Design review of a minibinder against MraZ

The target is the transcriptional regulator MraZ from a Deltaproteobacteria bacterium.

Target sequence: MTLFRGRFEHVIDSKGRVSVPARFREVLQRHYGSEELVLTLYDSCVVAFPLEEWRQWEERMKDLPLLRRETKKFFRYFFSGAIDSRVDDHGRLLIPASLRLQAHLQKEVLIVGMMRGFEIWDKGLWEEEMARCRETFDEISETVAEWMGF

Starting binder sequence: SREREIARTVAGAIYSALTQLANIYGLSPEEEREVLEEFLRALRGGDEELRRELREVPEGVLDSDEAFMKMFFIIFDYMGRLARRVLRRRRR

Co-folded model of the target and the binder:
Amino acid sequence: MTLFRGRFEHVIDSKGRVSVPARFREVLQRHYGSEELVLTLYDSCVVAFPLEEWRQWEERMKDLPLLRRETKKFFRYFFSGAIDSRVDDHGRLLIPASLRLQAHLQKEVLIVGMMRGFEIWDKGLWEEEMARCRETFDEISETVAEWMGF
Amino acid sequence: SREREIARTVAGAIYSALTQLANIYGLSPEEEREVLEEFLRALRGGDEELRRELREVPEGVLDSDEAFMKMFFIIFDYMGRLARRVLRRRRR
């Protein structure tokens, strides 16, 4: 079920806060009963999960083969970089400086709904990376199709 | 088609794994490309281990979060080993 939909342009203020789209706030309030979020770095952007979705993610990860070295490194990176946050009374979300640096967030950002969470991208990086990503993605997709016999 | 959708879903997992590993290991664009090329070569038939581990996963990736996650971490683990090999070769 896709709860967070849409693409919204916003600006980070001098304190590192960004307005959360009203529709996303409605999902947090009505579906989850909370505006608490977990923020982390993924795919060169900041991803935000409702706290309950994060807990379900953690529970499902218990059943994966965690003994493999590279999978363990992913979990260390993904979970150790996670920071609790919440939407404040003015409808804004603080993005910690560490995450802003790692995601290259400057001023203009794009907030993108992604199923059960949302992403925060640097707007300039989004536009440039989507162009390069598409070429690489097409190459990968063709290789996968060949491997699968399509 | 469903086949095209499966291929795109698997490709997305590959791309996401590569992006995450580039961040984790601080890969240069050249190193990132080399890792991708080695992975795609392995997928085409260069590595029985990778093909064996992925053999049964793609069938359910559109219908099951469990299948998608299993696929992602198989890809991630394999590509991570490639990333470390590439780093050792280029940064000796």

Every complex described here is a computed model, and every binding outcome is a prediction drawn from such models, not a measurement.

1. The starting design is the first template, meaning the best design so far. This variant puts valine in place of its Ile6, which rests against target Met148 from helix 1. Predicted binding is about as strong as in the template, which stays. Valine still reaches Met148, so the extra carbon seems dispensable.

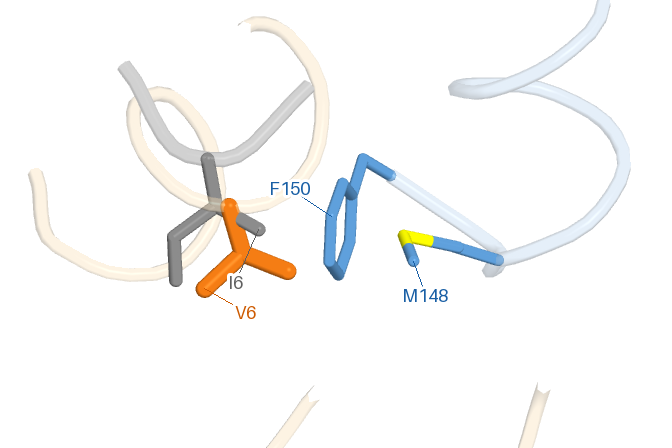
Valine in place of binder Ile6, with the old side chain gray, the new one orange, and target Met148 and Phe150 blue. Dashes in these pictures mark polar contacts in a single prediction; only those that persist from model to model count as bonds in the text.

2. Glutamine goes in place of Arg8, a helix 1 residue lying against target Phe137. Predicted binding moves in neither direction, and Arg8 stays. Glutamine only grazes Phe137, suggesting that this contact contributes little.

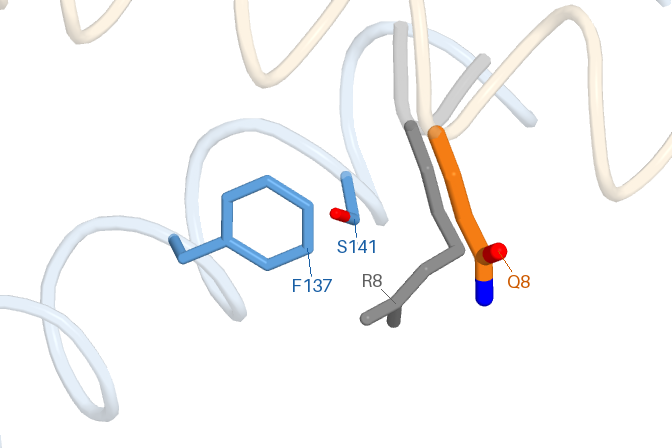
Glutamine in place of binder Arg8, with target Phe137 and Ser141.

3. Alanine goes in place of Arg44 (helix 2), which hydrogen-bonds to target Thr143, and methionine in place of Glu53 (helix 3), which forms a salt bridge with target Arg68. The pair makes no real difference to modelled complex formation and is not kept. Both polar links disappear while binder Leu43 gains target Val144, so they may be minor or their loss offset.

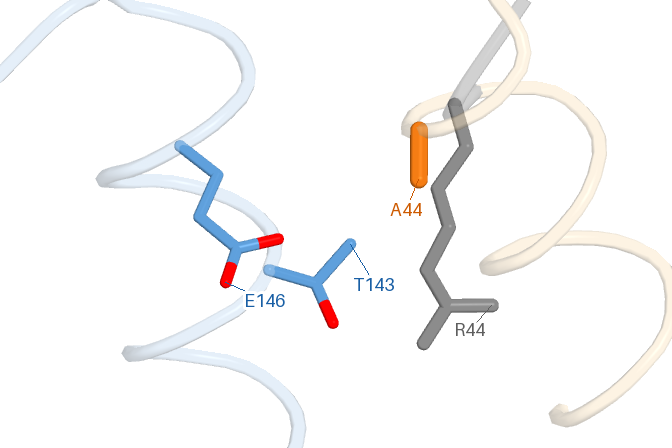
Alanine in place of binder Arg44, with target Thr143 and Glu146.

4. Phenylalanine goes in place of both Ile24 (helix 1), which touches target Tyr77, and Leu36 (helix 2), which touches target Ile140. This variant is predicted to bind more weakly than the template and is dropped. Its placement on the target is too uncertain for contacts to explain the result.

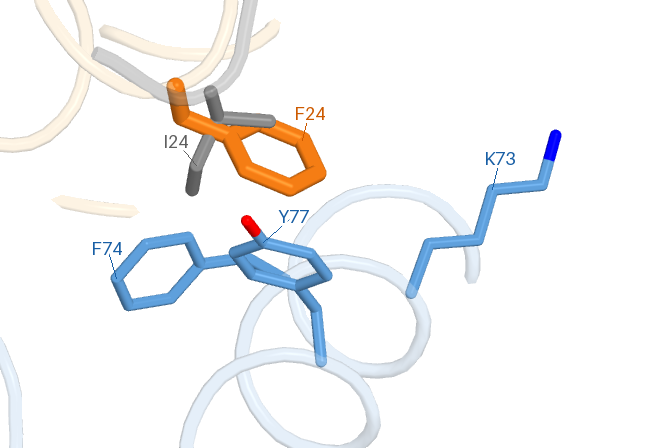
Phenylalanine in place of binder Ile24, with target Lys73, Phe74 and Tyr77.

5. Serine goes in place of Gln20 (helix 1), which meets target Tyr42 and Phe74, and methionine in place of Arg84 (helix 4), which pairs with target Glu70 beside the like-charged Arg69. Expected binding holds level, and the template stays. Serine keeps only Tyr42, and methionine just brushes Glu70. Relief from repulsion may balance the lost contacts.

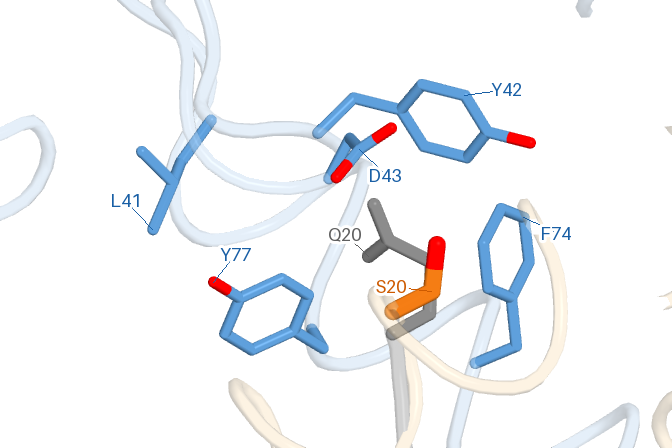
Serine in place of binder Gln20, with target Tyr42, Asp43, Phe74 and Tyr77.

6. Valine goes in place of Ala7 (helix 1), which touches target Phe150, and leucine in place of Met69 (helix 4), which touches target Met61. The predicted consequence is a gain in complex formation, and this becomes the template. Val7 adds target Ser141, Val144 and Ala145, while Leu69 adds target Leu64. Fuller nonpolar packing probably helps, though neither replacement can be credited alone.

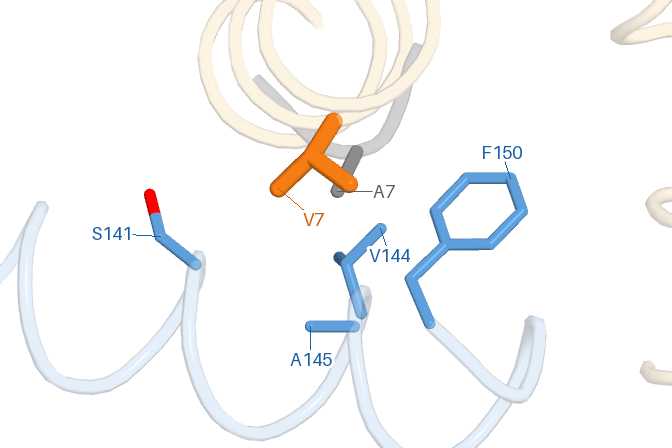
Valine in place of binder Ala7, with target Ser141, Val144, Ala145 and Phe150.

7. On helix 4, serine goes in place of Asp77 and glutamate in place of Arg84, the salt-bridge partners of target Arg68 and Glu70 respectively. Computed binding is about as strong as in the template, so neither is kept. Ser77 hydrogen-bonds to Glu70, while binder Tyr25 stops doing so. Glu84 pairs with target Arg69 and Lys73 but lies near Glu70. This mixed patch seems to offer either charge both attraction and repulsion.

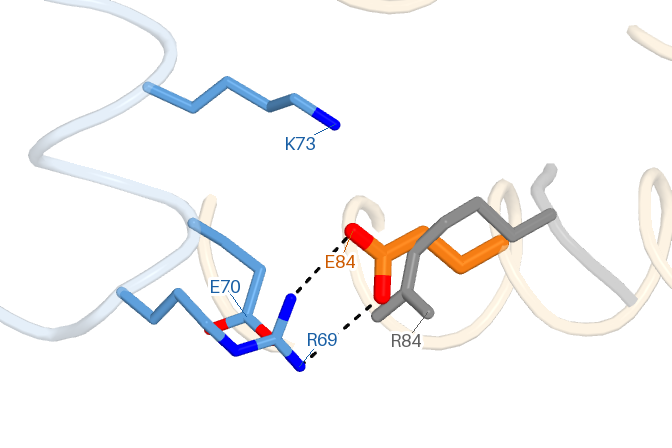
Glutamate in place of binder Arg84, with target Arg69, Glu70 and Lys73.

8. Arginine goes in place of Thr19, a helix 1 residue in faint contact with target Asp43. Predicted binding moves upward, and Arg19 joins the template. It forms salt bridges with target Asp43 and Glu129 and a hydrogen bond with Ser44. Reaching both acids with a long, positive side chain apparently outweighs the nearness of target Arg132.

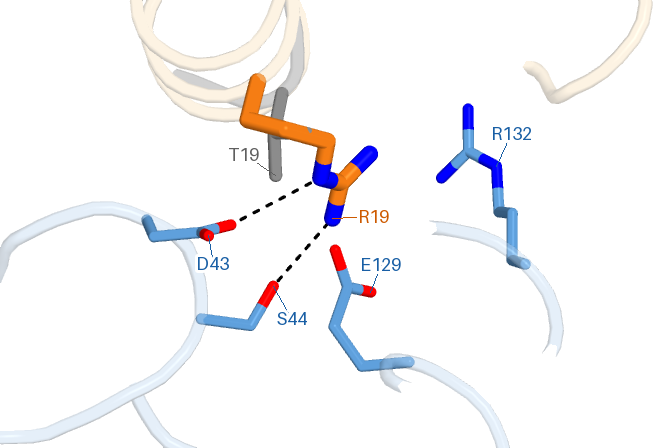
Arginine in place of binder Thr19, with target Asp43, Ser44, Glu129 and Arg132.

9. Arginine goes in place of Val7, which nestles among target Ser141, Val144, Ala145 and Phe150. On helix 4, proline goes in place of Asp65, the partner of target Arg60, and alanine in place of Phe73, which contacts target Met61, Leu64, Thr71 and Phe74. Modelled complex formation suffers a loss, and the template stays. Arg7 loses Ser141 and Val144, Pro65 lacks the salt bridge, and Ala73 merely skims Thr71. Lost nonpolar packing is a plausible cause, but the effects cannot be separated.

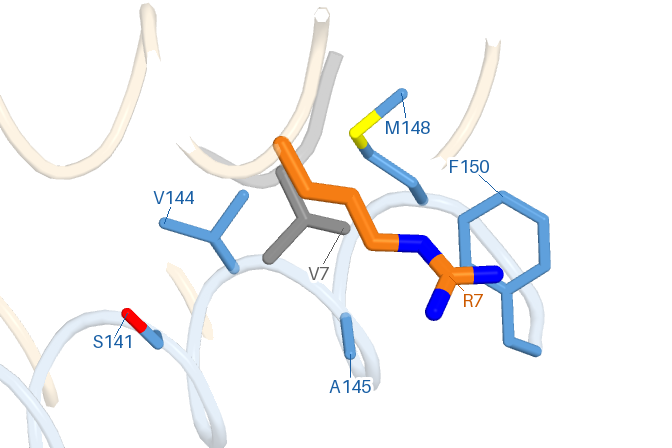
Arginine in place of binder Val7, with target Ser141, Val144, Ala145 and Phe150.

10. Histidine goes in place of Arg19, which bridges target Asp43 and Glu129; phenylalanine in place of Leu43 (helix 2), beside target Trp147; and valine in place of Asp77, beside target Arg68 and Glu70. Predicted binding is far weaker than in the template, and the variant is dropped. His19 hydrogen-bonds to target Arg132 but makes neither salt bridge, Phe43 adds target Val144, and Val77 shifts to target Thr71. The lost bridges probably matter, though binder Gln20, Tyr25 and Leu54 also lose contacts and no replacement is isolated.

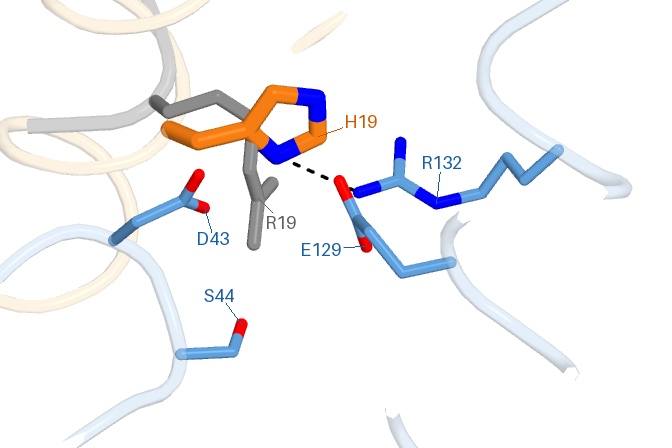
Histidine in place of binder Arg19, with target Asp43, Ser44, Glu129 and Arg132.

11. Methionine goes in place of Gln20, which touches target Tyr42 and Phe74 and hydrogen-bonds to the Asp43 backbone. Phenylalanine goes in place of Met71 (helix 4), which has no lasting target contact. Expected binding rises, and both enter the template. Met20 gives up the hydrogen bond but adds target Tyr77, while Phe71 lightly meets target Trp147. Flexible, nonpolar methionine plausibly suits the aromatic cluster, although Phe71 may share the credit.

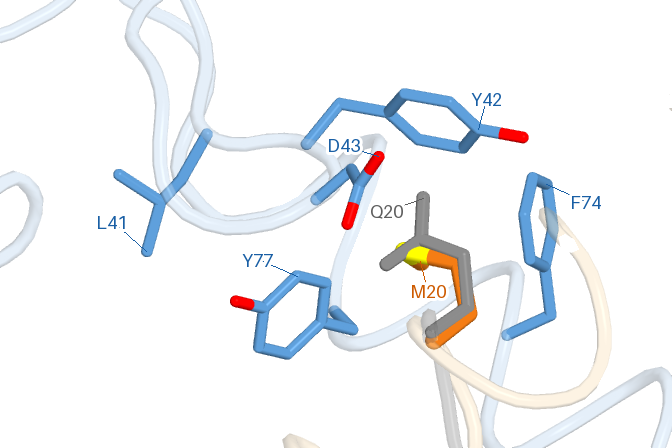
Methionine in place of binder Gln20, with target Tyr42, Asp43, Phe74 and Tyr77.

12. Arginine goes in place of Asn23, which leans on target Tyr77 from helix 1. The result is a computed gain in complex formation, and Arg23 is carried forward. It hydrogen-bonds to target Ser44 and to the backbone at Asp43 and Gln102. Its length and multiple donors likely suit these polar groups.

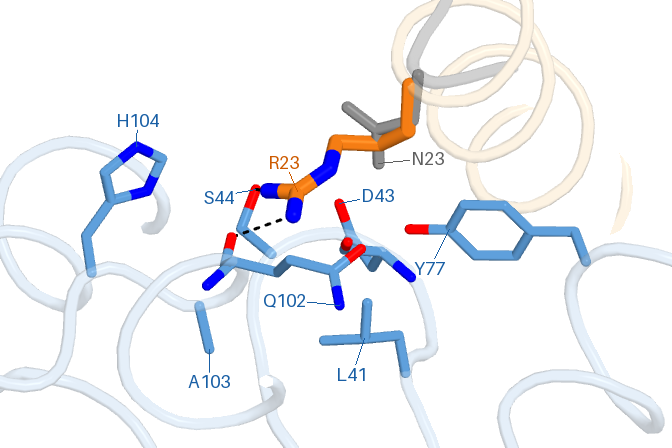
Arginine in place of binder Asn23, with target Asp43, Ser44, Tyr77 and Gln102.

13. Methionine goes in place of Ile6, still against target Met148. The variant is predicted to bind about as well as the template, so Ile6 stays. Methionine keeps the same contact, as valine does, suggesting that nonpolar character matters more here than shape.

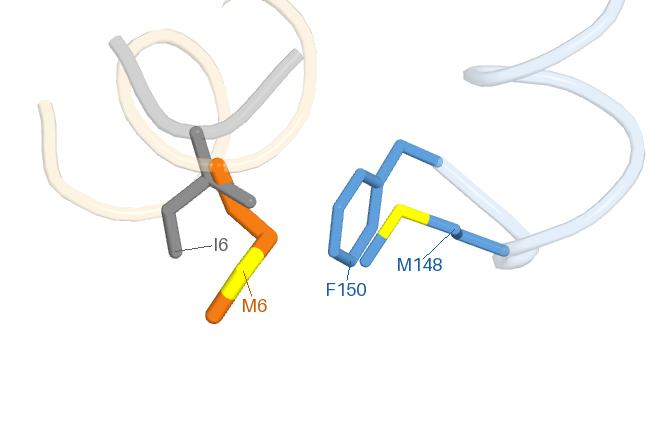
Methionine in place of binder Ile6, with target Met148 and Phe150.

14. Alanine goes in place of Leu21 (helix 1), which grazes target Glu70. On helix 3, leucine goes in place of Pro58, which touches target Trp147 and Met148, and glutamate in place of Asp63, which has no regular target partner. Predicted binding moves upward, making this the template. Leu58 keeps proline's partners, and neither Ala21 nor Glu63 steadily engages the target. Binder Arg51 and Arg55 now reach Trp147, and binder Ile24 reaches target Phe74. Removing proline may let helix 3 settle better, but the replacements are not tested separately.

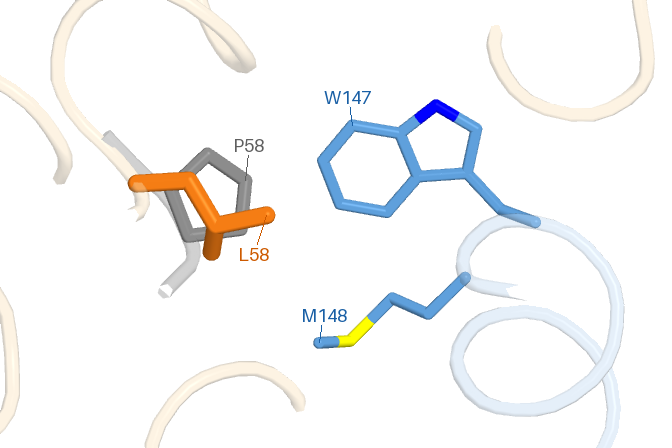
Leucine in place of binder Pro58, with target Trp147 and Met148.

15. On helix 4, leucine goes in place of Phe71, now against target Trp147; tyrosine in place of Phe73, among target Met61, Leu64, Thr71, Phe74 and Phe75; and lysine in place of Arg81, against target Glu70. The predicted consequence is a large loss in complex formation, and none is kept. Leu71 leaves Trp147, Lys81 hardly reaches Glu70, and binder Arg55 and Asp65 lose their bonds to target Trp147 and Arg60. Tyr73 keeps its neighbors, but burying a hydroxyl there may be costly. Any of the three could contribute.

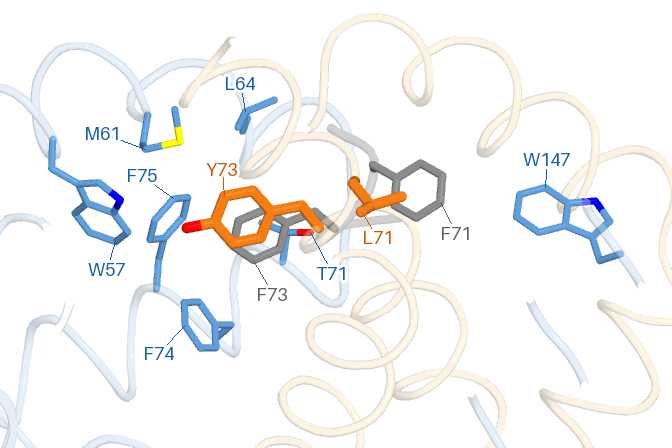
Tyrosine in place of binder Phe73 and leucine in place of binder Phe71, with target Met61, Leu64, Phe74, Phe75 and Trp147.

The best design is variant 14, which is predicted to bind far better than the starting design and has a confidently modelled interface.

Final binder sequence: SREREIVRTVAGAIYSALRMAARIYGLSPEEEREVLEEFLRALRGGDEELRRELREVLEGVLESDEAFLKFFFIIFDYMGRLARRVLRRRRR

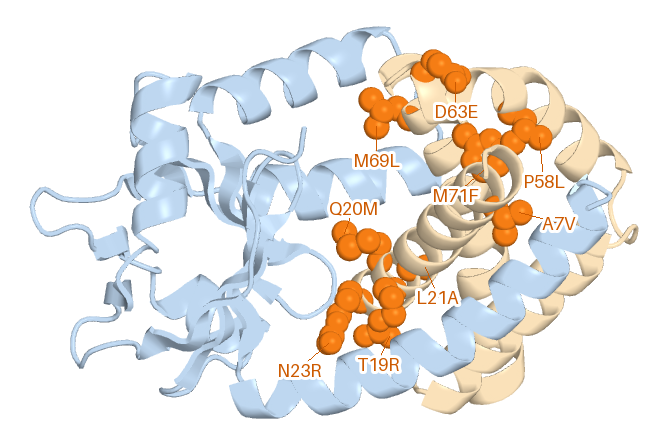
The whole final complex, with the target pale blue, the binder pale orange and side chains that differ from the start as orange spheres.

The predictions favor a broad nonpolar interface with well-placed arginines. Binder Val7, Val10, Ala11, Ile14 and Tyr15 cover the target from Cys133 to Phe150, and Met20 and Ile24 meet the aromatic cluster around target Phe74 and Tyr77. Binder Phe73 fills the patch at target Met61, Leu64 and Phe75, with Leu69 nearby, while binder Leu58 and Phe71 help surround target Trp147. The clearest single gains come from arginine at binder positions 19 and 23, reaching target Asp43 and its surroundings.

Binder position 6 accepts several nonpolar side chains, and positions 8, 44, 53 and 84 appear tolerant. The predictions disfavor variants with arginine at 7, histidine at 19, leucine at 71, alanine or tyrosine at 73, phenylalanine at 24 and 36, or a broken salt bridge from binder Asp65 to target Arg60, although each of these warnings rests on combined replacements.